# Mutating an antibody against a Spo0A C-terminal domain

A phenylalanine sits at the end of a helix on this target, just where the chain turns into a loop, and the starting antibody gathers several light-chain residues around it. The target is a sporulation initiation factor Spo0A C-terminal domain-containing protein from Lachnospiraceae, and the binder is an antibody Fv. All structures here are computed, and the verdicts on binding come from those models rather than from measurement.

Target sequence: MDEIHKLLWRIGLRPNYVGYHYLAYAIKLVTEDETYLFNVTKRLYPEIASHSGTKVKNVERAIRSLITNYWDQFGGSYLSHLFGCPIVTKPYTREFIAILANILKLNTYV

Starting design: VH: EVQLLESGGGLVQPGGSLRLSCAASGFTFSSVLMSWVRQAPGKGLEWVSAILVKGGSTYYADSVKGRFTISRDNSKNTLYLQMNSLRAEDTAVYYCVKDRYSDSGRITITIDSWGRGTTVTVSS VL: QSVLTQPPSVSEAPGQRVTIACSGSSSSIGWMPVSWYQQLPGKAPTLLIYYNNKRPSGVSDRFSGSKSGTSASLAISGLQSEDEADYYCAALDLLSLRWVFGGGTKVTVL

Modelled complex:
């Protein structure tokens, strides 16, 4: 969880949105088991909803809204800086979660 | 100067096994993502497997998953590929490759150095 | 489909310009840095272009790269006989963490 929050803060996301904590937990689950991405609607969102004591639709809406607002505000600027090349195509929600989970996996530091 | 030297190739019958090695020097091996890429005779390049730095996670092309195992020994600066249940379609030159280090504080995920290759021939 | 698409061959007279297209997905060509490799006959591949359009030290400025959307391009200007080789595009697919190559393009100098 610490590394997930560090990444989210590094790319300009802050915990003042309900979707932030759903996204953080989504990244945790996907990092532990990438098969959550094969069945987002039937596996990932229900697990987040159960963990958070809310409805699946609330999780889905909050994450999508957060990503839309994030992209409207920053576009790919933070991700482009991290990779050092322009990322200009807006990812879908599943893709955004996968990108962040896979950035954590690609950490090459000693 | 980066050097990648593959060894362990040879002629093997279908169903057999080989273990490839790649001796690495000229960079901090333990901090670099490593891969195997192969090229069948007269064909293009095919990524085979990668081993990440943190956590030691391994990834495989579908064509080799369950039969090949990538590993690394950071104390010996050596990358390995254990190949089991070999098939005729595994016949190729196998290249050891490394990822490019970040420049100017950026992360780059790009194969930048290739070994000379070692030839694996799977034939009856 | 994880394979990047390249034309199988291109030809031009010495001194002319050739362009090689490479098509892929949003998760590979769209988001990730594209690299290009030159493979001379009987030799191992070598890095020609990285980060979409950057040249390593020692690579001629006759080689240039570009990317738009999910398509990348390598251009060779001032074509010389020593440029006869196979050329491959490559990118990491950030969704699958699988490195993908194009099928290769043979450049012939007429």
């Amino acid at each position: 969880m610490d590394e997930i929050h560090k990444l989210l803060w590094r790319i300009g996301l802050r915990p003042n949105y309900v979707g932030y904590h759903y996204l953080a937990y989504a990244i945790k689950l996907v990092t532990e088991d990438e098969t959550y991405l094969f069945n987002v609607t039937k596996r990932l969102y229900p697990e987040i909803a159960s963990h958070s004591g809310t409805k699946v639709k609330n999780v889905e809406r909050a994450i999508r809204s957060l990503i839309t607002n994030y992209w409207d505000q920053f576009g790919g600027s933070y991700l482009s800086h991290l990779f050092g090349c322009p990322i200009v195509t807006k990812p879908y929600t599943r893709e955004f979660i996968a990108i962040l989970a896979n950035i954590l996996k690609l950490n090459t530091y000693v | 100067e980066v050097q990648l030297l593959e060894s362990g190739g040879g002629l093997v019958q279908p169903g057999g096994s080989l273990r490839l090695s790649c001796a690495a020097s000229g960079f901090t091996f333990s901090s670099v993502l490593m891969s195997w890429v192969r090229q069948a005779p007269g064909k293009g390049l095919e990524w085979v497997s990668a081993i990440l730095v943190k956590g030691g996670s391994t990834y495989y092309a579908d064509s080799v998953k369950g039969r090949f195992t990538i590993s690394r020994d950071n104390s010996k600066n050596t990358l390995y590929l254990q190949m089991n249940s070999l098939r005729a379609e595994d016949t190729a030159v196998y290249y050891c490759v490394k990822d490019r280090y970040s420049d100017s504080g950026r992360i780059t995920i790009t194969i930048d150095s290739w070994g000379r290759g070692t030839t694996v021939t799977v034939s009856s | 489909q994880s394979v990047l698409t390249q034309p199988p061959s291109v030809s031009e007279a010495p001194g002319q310009r050739v362009t090689i297209a490479c098509s892929g997905s949003s998760s590979s060509i769209g988001w990730m840095p594209v690299s290009w490799y030159q493979q001379l006959p009987g030799k191992a591949p070598t890095l020609l272009i990285y980060y979409n359009n950057k040249r390593p030290s020692g690579v001629s400025d006759r080689f240039s790269g570009s990317k738009s959307g999910t398509s990348a391009s390598l251009a060779i200007s001032g074509l010389q006989s020593e440029d006869e080789a196979d050329y491959y595009c490559a990118a990491l697919d950030l969704l699958s963490l699988r490195w993908v190559f194009g099928g290769g393009t043979k450049v012939t100098v007429l």

Numbering runs sequentially along each chain. Antibody residues are marked VH or VL, and unmarked ones belong to the target.

That phenylalanine is Phe83. VL Met32 and VL Leu94 rest against it, and VL Tyr51 hydrogen bonds to its backbone. Nearby, VL Trp31 covers Ile87, Pro91 and Ile99, the backbone of CDR-L3 hydrogen bonds to Asn102, and VH Ile107 pairs its backbone with that of Leu82.

## VH Ser30 to Tyr

For this binder, VH Ser30 to Tyr is predicted to be binding-neutral. Neither the serine nor the tyrosine makes lasting contact with the target from this CDR-H1 position, so the added ring has nothing to grip. The starting design stays.

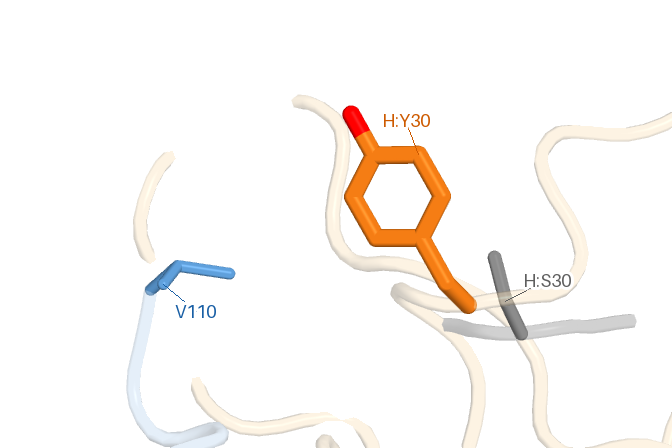
VH Ser30 to Tyr near target Val110, with the old side chain in gray, the new one in orange and the target in blue. Only one of the repeated predictions is pictured each time, with dashes for its possible hydrogen bonds; a bond that most other predictions lack is treated as absent in the text.

## VL Ser26 to Tyr

VL Ser26 to Tyr is expected to weaken binding severely. The serine, in CDR-L1, only grazes Glu95, and with tyrosine the complex has no reliable modelled arrangement. A bulky ring may not fit this edge of the site, though no contacts are available to confirm that.

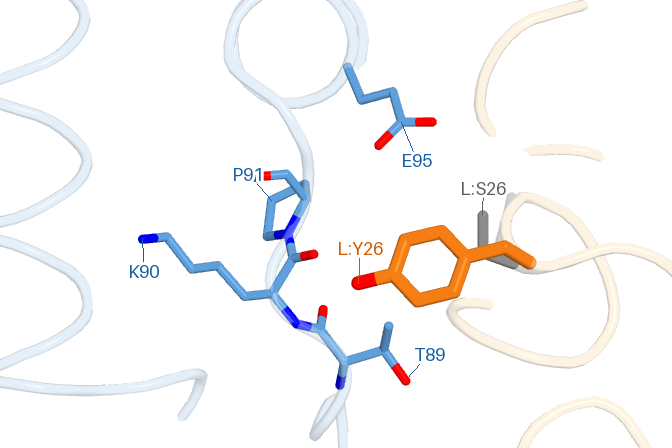
VL Ser26 to Tyr, overlaid on the earlier pose, with target Thr89, Lys90, Pro91 and Glu95.

## VH Ile107 to Val and VL Pro33 to Thr

Tested together, VH Ile107 to Val and VL Pro33 to Thr give a large predicted loss against the best design so far. The isoleucine in CDR-H3 leans on Leu82 alongside their backbone hydrogen bond, and the proline in CDR-L1 touches Cys85. The variant cannot be placed with confidence. Valine offers less hydrophobic surface and threonine may loosen its loop, so either could be responsible.

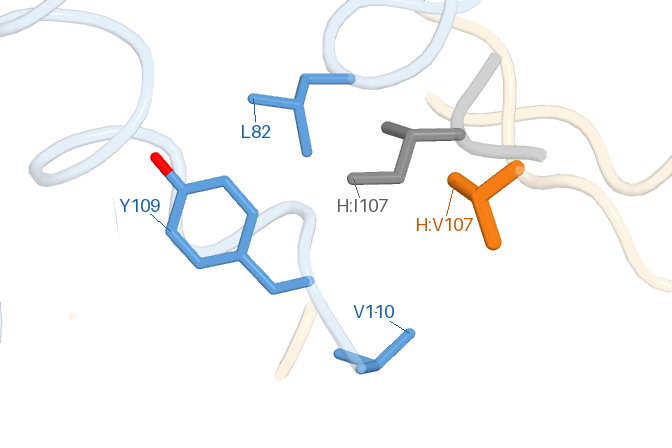
VH Ile107 to Val, with target Leu82, Tyr109 and Val110.

## VH Ser31 to Met and VH Arg106 to Thr

The computed call for VH Ser31 to Met with VH Arg106 to Thr is no change. VH position 31 stays clear of the target. In CDR-H3, the arginine lies against Gly84, whereas the threonine meets Phe83, and VL Tyr51 loses its hold on Gly84. These changes may offset each other, and the pair is not kept.

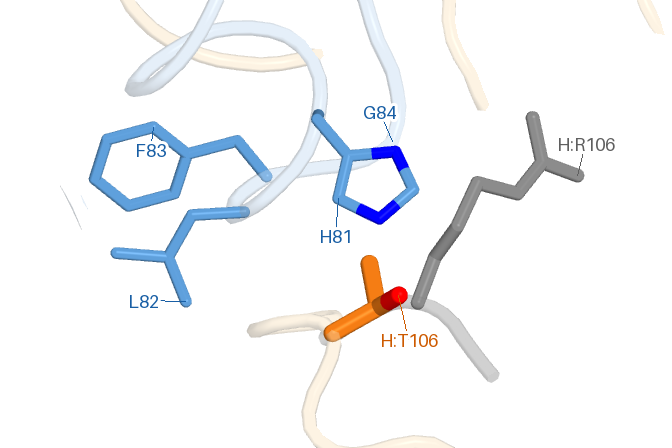
VH Arg106 to Thr, with target His81, Leu82, Phe83 and Gly84.

## VH Met34 to Glu and VH Tyr101 to Phe

In the model, VH Met34 to Glu with VH Tyr101 to Phe helps binding. One mutation adds a charge in CDR-H1 and the other removes a hydroxyl in CDR-H3. Neither position steadily touches the target before or after, and VL Pro33 even lets go of Cys85, so the contacts do not explain the gain. Both mutations are carried forward, with no way to divide the credit.

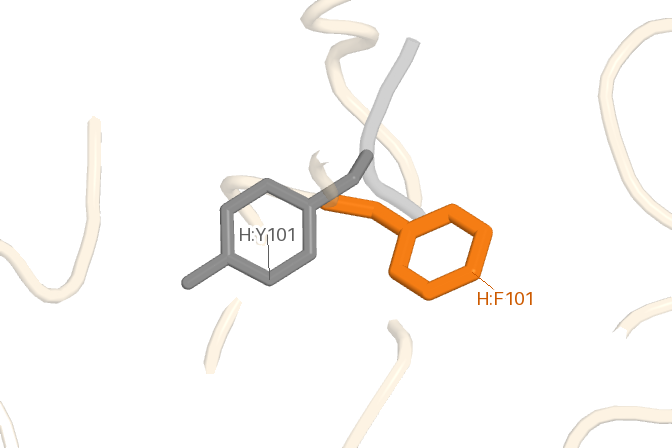
VH Tyr101 to Phe, with no target residue close enough to draw.

## VL Trp31 to Phe

What VL Trp31 to Phe does to predicted binding is weaken it. In the best design so far, this CDR-L1 tryptophan lies across Ile87 and Ile99. Phenylalanine reaches those plus Pro91 and Glu95, but the antibody shifts. VH Tyr59 picks up Glu34 and Lys105, and VL Pro33 regains Cys85, while VL Leu95 loses its backbone hydrogen bond to Asn102. The larger ring seems to seat the light chain better, even though the smaller one touches more residues.

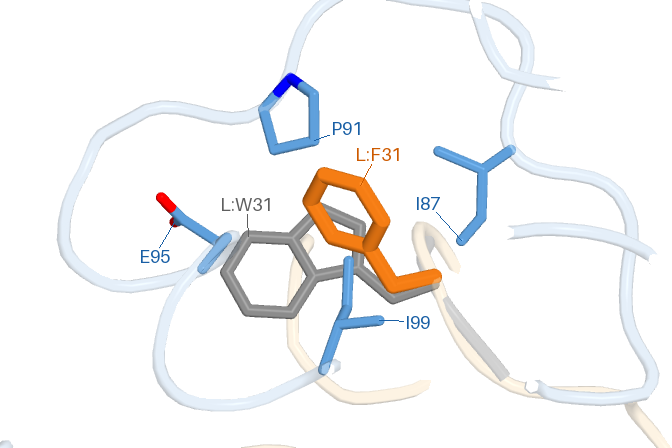
VL Trp31 to Phe, with the old binder overlaid on the new pose, beside target Ile87, Pro91, Glu95 and Ile99.

## VL Leu94 to Tyr

For VL Leu94 to Tyr, modelled binding falls far below the best design so far. This CDR-L3 leucine nestles against Phe83 and Ile99 while its backbone hydrogen bonds to Asn102. With tyrosine, no dependable complex emerges. A long, rigid ring is probably too much for the space.

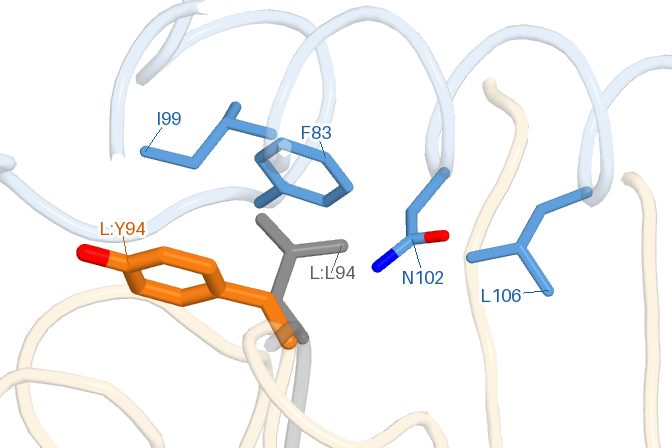
VL Leu94 to Tyr, overlaid on the earlier pose, with target Phe83, Ile99, Asn102 and Leu106.

## VL Leu94 to Gln

The prediction for VL Leu94 to Gln is a large loss, again with no trustworthy placement on the target. Glutamine is close to leucine in size, but it would put a polar amide against Phe83 and Ile99, whose side chains offer no hydrogen bond partners. That suggests greasiness matters here as well as fit.

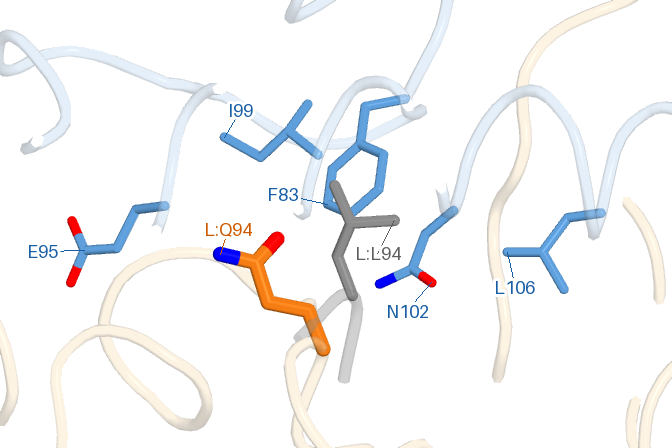
VL Leu94 to Gln, with target Phe83, Glu95, Ile99, Asn102 and Leu106.

## VL Trp31 to Val

VL Trp31 to Val is predicted to hinder binding badly. The tryptophan's cover of Ile87 and Ile99 gives way to an uncertain pose. Valine is hydrophobic too, but probably far too short to span both residues. It fares worse than phenylalanine, as expected if this patch needs a broad surface.

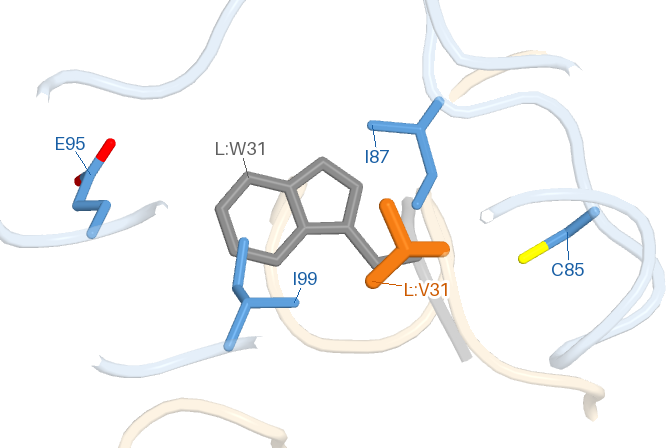
VL Trp31 to Val, overlaid on the earlier pose, with target Cys85, Ile87, Glu95 and Ile99.

## VH Phe29 to Pro

VH Phe29 to Pro strengthens predicted binding greatly. Neither residue keeps contact with the target from this spot in CDR-H1. The visible change is in CDR-H3, where VH Asp103 now forms a salt bridge with Arg10 and both hydrogen bonds to and rests on Asn107. A phenylalanine here usually tucks into the antibody's own fold, so proline may reshape CDR-H1 and let the neighboring loop settle differently. This becomes the best design so far.

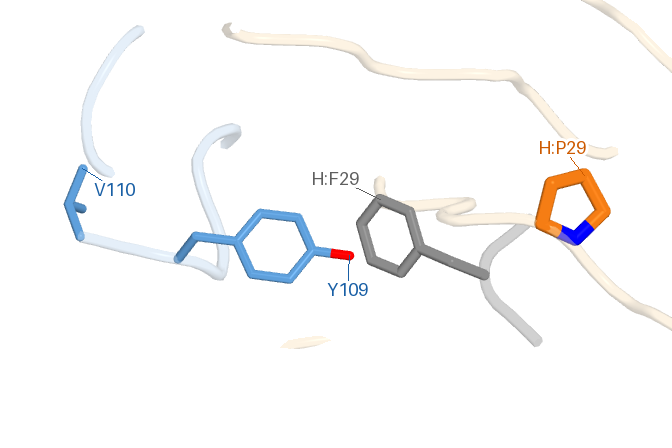
VH Phe29 to Pro, with target Tyr109 and Val110.

## VH Ile107 to Tyr and VL Leu95 to Ile

Combining VH Ile107 to Tyr with VL Leu95 to Ile yields a large computed loss. The tyrosine keeps the isoleucine's contacts with Leu82 and Ile103 and adds hydrogen bonds to Arg10 and Asn107. In CDR-L3, the new isoleucine retains Glu95, Ile99 and Asn102 and adds Ala98.

Elsewhere, however, VH Asp103 loses its salt bridge and hydrogen bond, and VH Phe101 loses its contact with Asn107. The tyrosine may be taking its neighbors' partners, but neither mutation is tested alone.

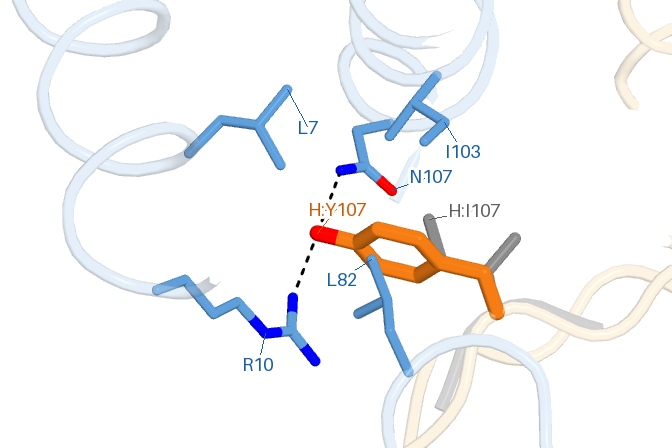
VH Ile107 to Tyr, with target Leu7, Arg10, Leu82, Ile103 and Asn107.

## VH Asp103 to Gly

The modelled verdict on VH Asp103 to Gly is no change. The aspartate's salt bridge to Arg10 and its contacts with Asn107 vanish, but the backbones of the new glycine and VH Gly105 both hydrogen bond to Arg10. A more flexible loop can apparently satisfy the arginine another way, so the salt bridge is replaceable. The best design so far keeps its aspartate.

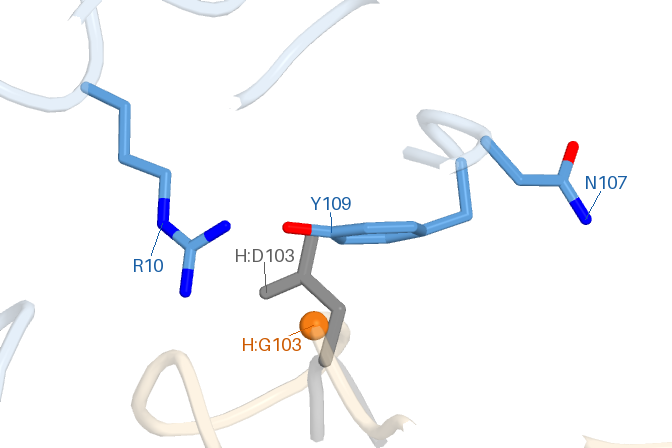
VH Asp103 to Gly, with target Arg10, Asn107 and Tyr109.

## VH Phe101 to Arg and VL Trp31 to Ile

Together, VH Phe101 to Arg and VL Trp31 to Ile are expected to hinder binding sharply. The phenylalanine now rests on Leu106 and Asn107, which arginine merely brushes. The isoleucine trades the tryptophan's Ile87 and Ile99 for Phe83 and Glu95. As the antibody shifts, it gains hydrogen bonds to Lys105 and His81, but VH Asp103 leaves Arg10 and Asn107. Losing either aromatic ring could explain the result, which fits the earlier mutations of VL Trp31.

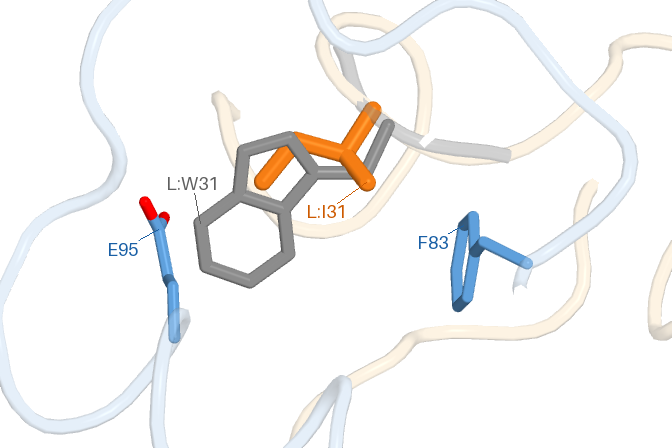
VL Trp31 to Ile, with the old binder overlaid on the new pose, beside target Phe83 and Glu95.

## VH Asp103 to Arg

The predicted effect of VH Asp103 to Arg is to weaken binding. Arginine still touches Asn107, but the hydrogen bond to it and the salt bridge to Arg10 are gone, although the VH Gly105 backbone does reach Arg10. Since glycine is tolerated, the likelier cost is bringing a bulky positive side chain close to the target's own arginine.

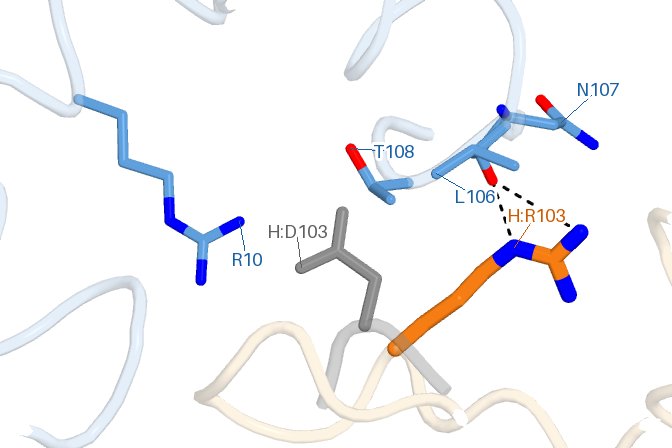
VH Asp103 to Arg, with target Arg10, Leu106, Asn107 and Thr108.

## VH Leu33 to Phe and VL Leu97 to Phe

With VH Leu33 to Phe and VL Leu97 to Phe, computed binding drops below the best design so far. Both leucines, from CDR-H1 and CDR-L3, touch Leu106. The VL phenylalanine keeps Asn102 and Leu106 and adds Lys105, but the VH one only skims Leu106. The heavy chain gains contacts with Thr108 and Tyr109, while VH Phe101 and VH Asp103 lose Asn107. The rings may crowd Leu106, though neither can be blamed individually.

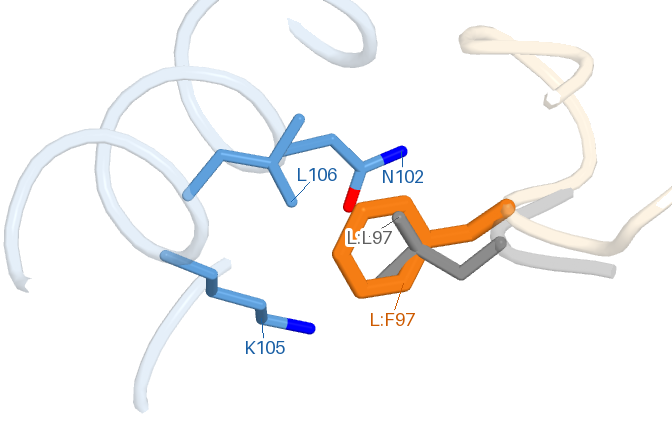
VL Leu97 to Phe, with target Asn102, Lys105 and Leu106.

## VL Leu94 to Ile

The predicted call for VL Leu94 to Ile is a gain. Isoleucine keeps the contact with Ile99 and the backbone hydrogen bond to Asn102, but gives up Phe83, so added contact is not the explanation. Unlike tyrosine or glutamine, it preserves both leucine's size and its nonpolar character, and its earlier branch point may suit the loop better. The mutation is carried forward.

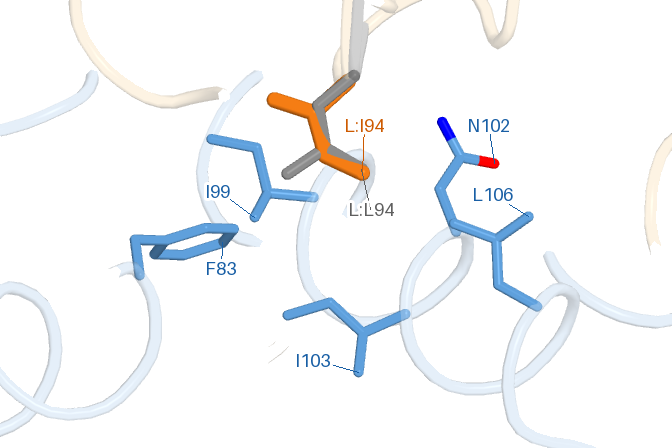
VL Leu94 to Ile, with target Phe83, Ile99, Asn102, Ile103 and Leu106.

## VH Lys54 to Arg

For this binder, VH Lys54 to Arg is modelled as binding-neutral. The CDR-H2 lysine lies against Thr108, while arginine makes only glancing contact with Glu3, Lys105 and Asn107. The charge is unchanged and no salt bridge forms, so the swap appears to offer little. Lysine stays.

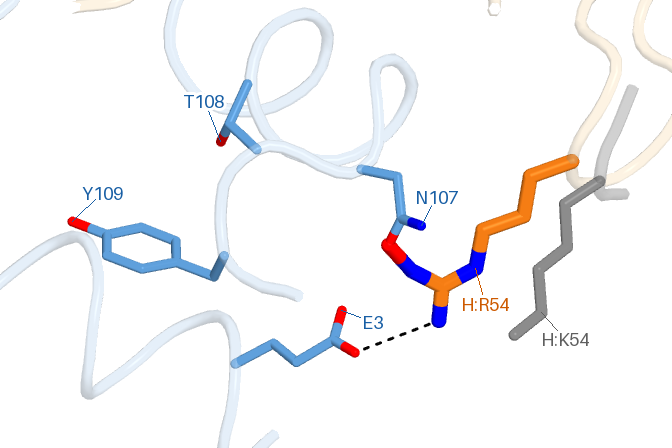
VH Lys54 to Arg, with target Glu3, Asn107, Thr108 and Tyr109.

## The best design overall

The best design combines VH Phe29 to Pro, VH Met34 to Glu, VH Tyr101 to Phe and VL Leu94 to Ile. It is predicted to bind far better than the start, with a confidently modelled interface.

Final design: VH: EVQLLESGGGLVQPGGSLRLSCAASGFTPSSVLESWVRQAPGKGLEWVSAILVKGGSTYYADSVKGRFTISRDNSKNTLYLQMNSLRAEDTAVYYCVKDRFSDSGRITITIDSWGRGTTVTVSS VL: QSVLTQPPSVSEAPGQRVTIACSGSSSSIGWMPVSWYQQLPGKAPTLLIYYNNKRPSGVSDRFSGSKSGTSASLAISGLQSEDEADYYCAALDILSLRWVFGGGTKVTVL

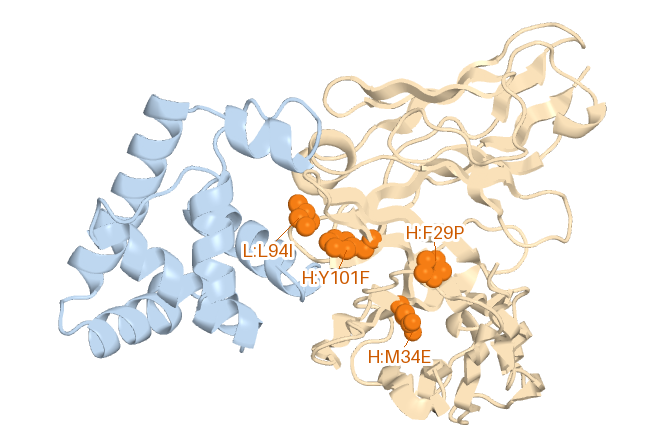
The final complex, with the target in pale blue, the binder in pale orange and the mutated side chains as orange spheres.

## What this target wants

The predictions favor a broad aromatic over the hydrophobic patch around Phe83. VL Trp31 fills that role, touching Leu79, Phe83, Ile87, Pro91 and Ile99 in the final model, and every variant with something smaller there fares worse. Beside it, VL position 94 needs a compact nonpolar side chain against Ile99, preferably isoleucine, rather than a large ring or an amide. The backbones of VL Ile94 and VL Leu95 supply hydrogen bonds to Asn102.

On the heavy-chain side, the models favor keeping VH Ile107 against Leu82 and Ile103, and surrounding Leu106 with VH Leu33, VH Phe101 and VL Leu97, although the evidence for these comes from paired mutations. Near Arg10, VH position 103 accepts aspartate or glycine, and arginine is best avoided. Proline is favored at VH position 29, apparently for its effect on loop shape. Extra bulk is predicted to be costly at VL position 26, and new contacts deserve caution wherever they come at the expense of existing ones.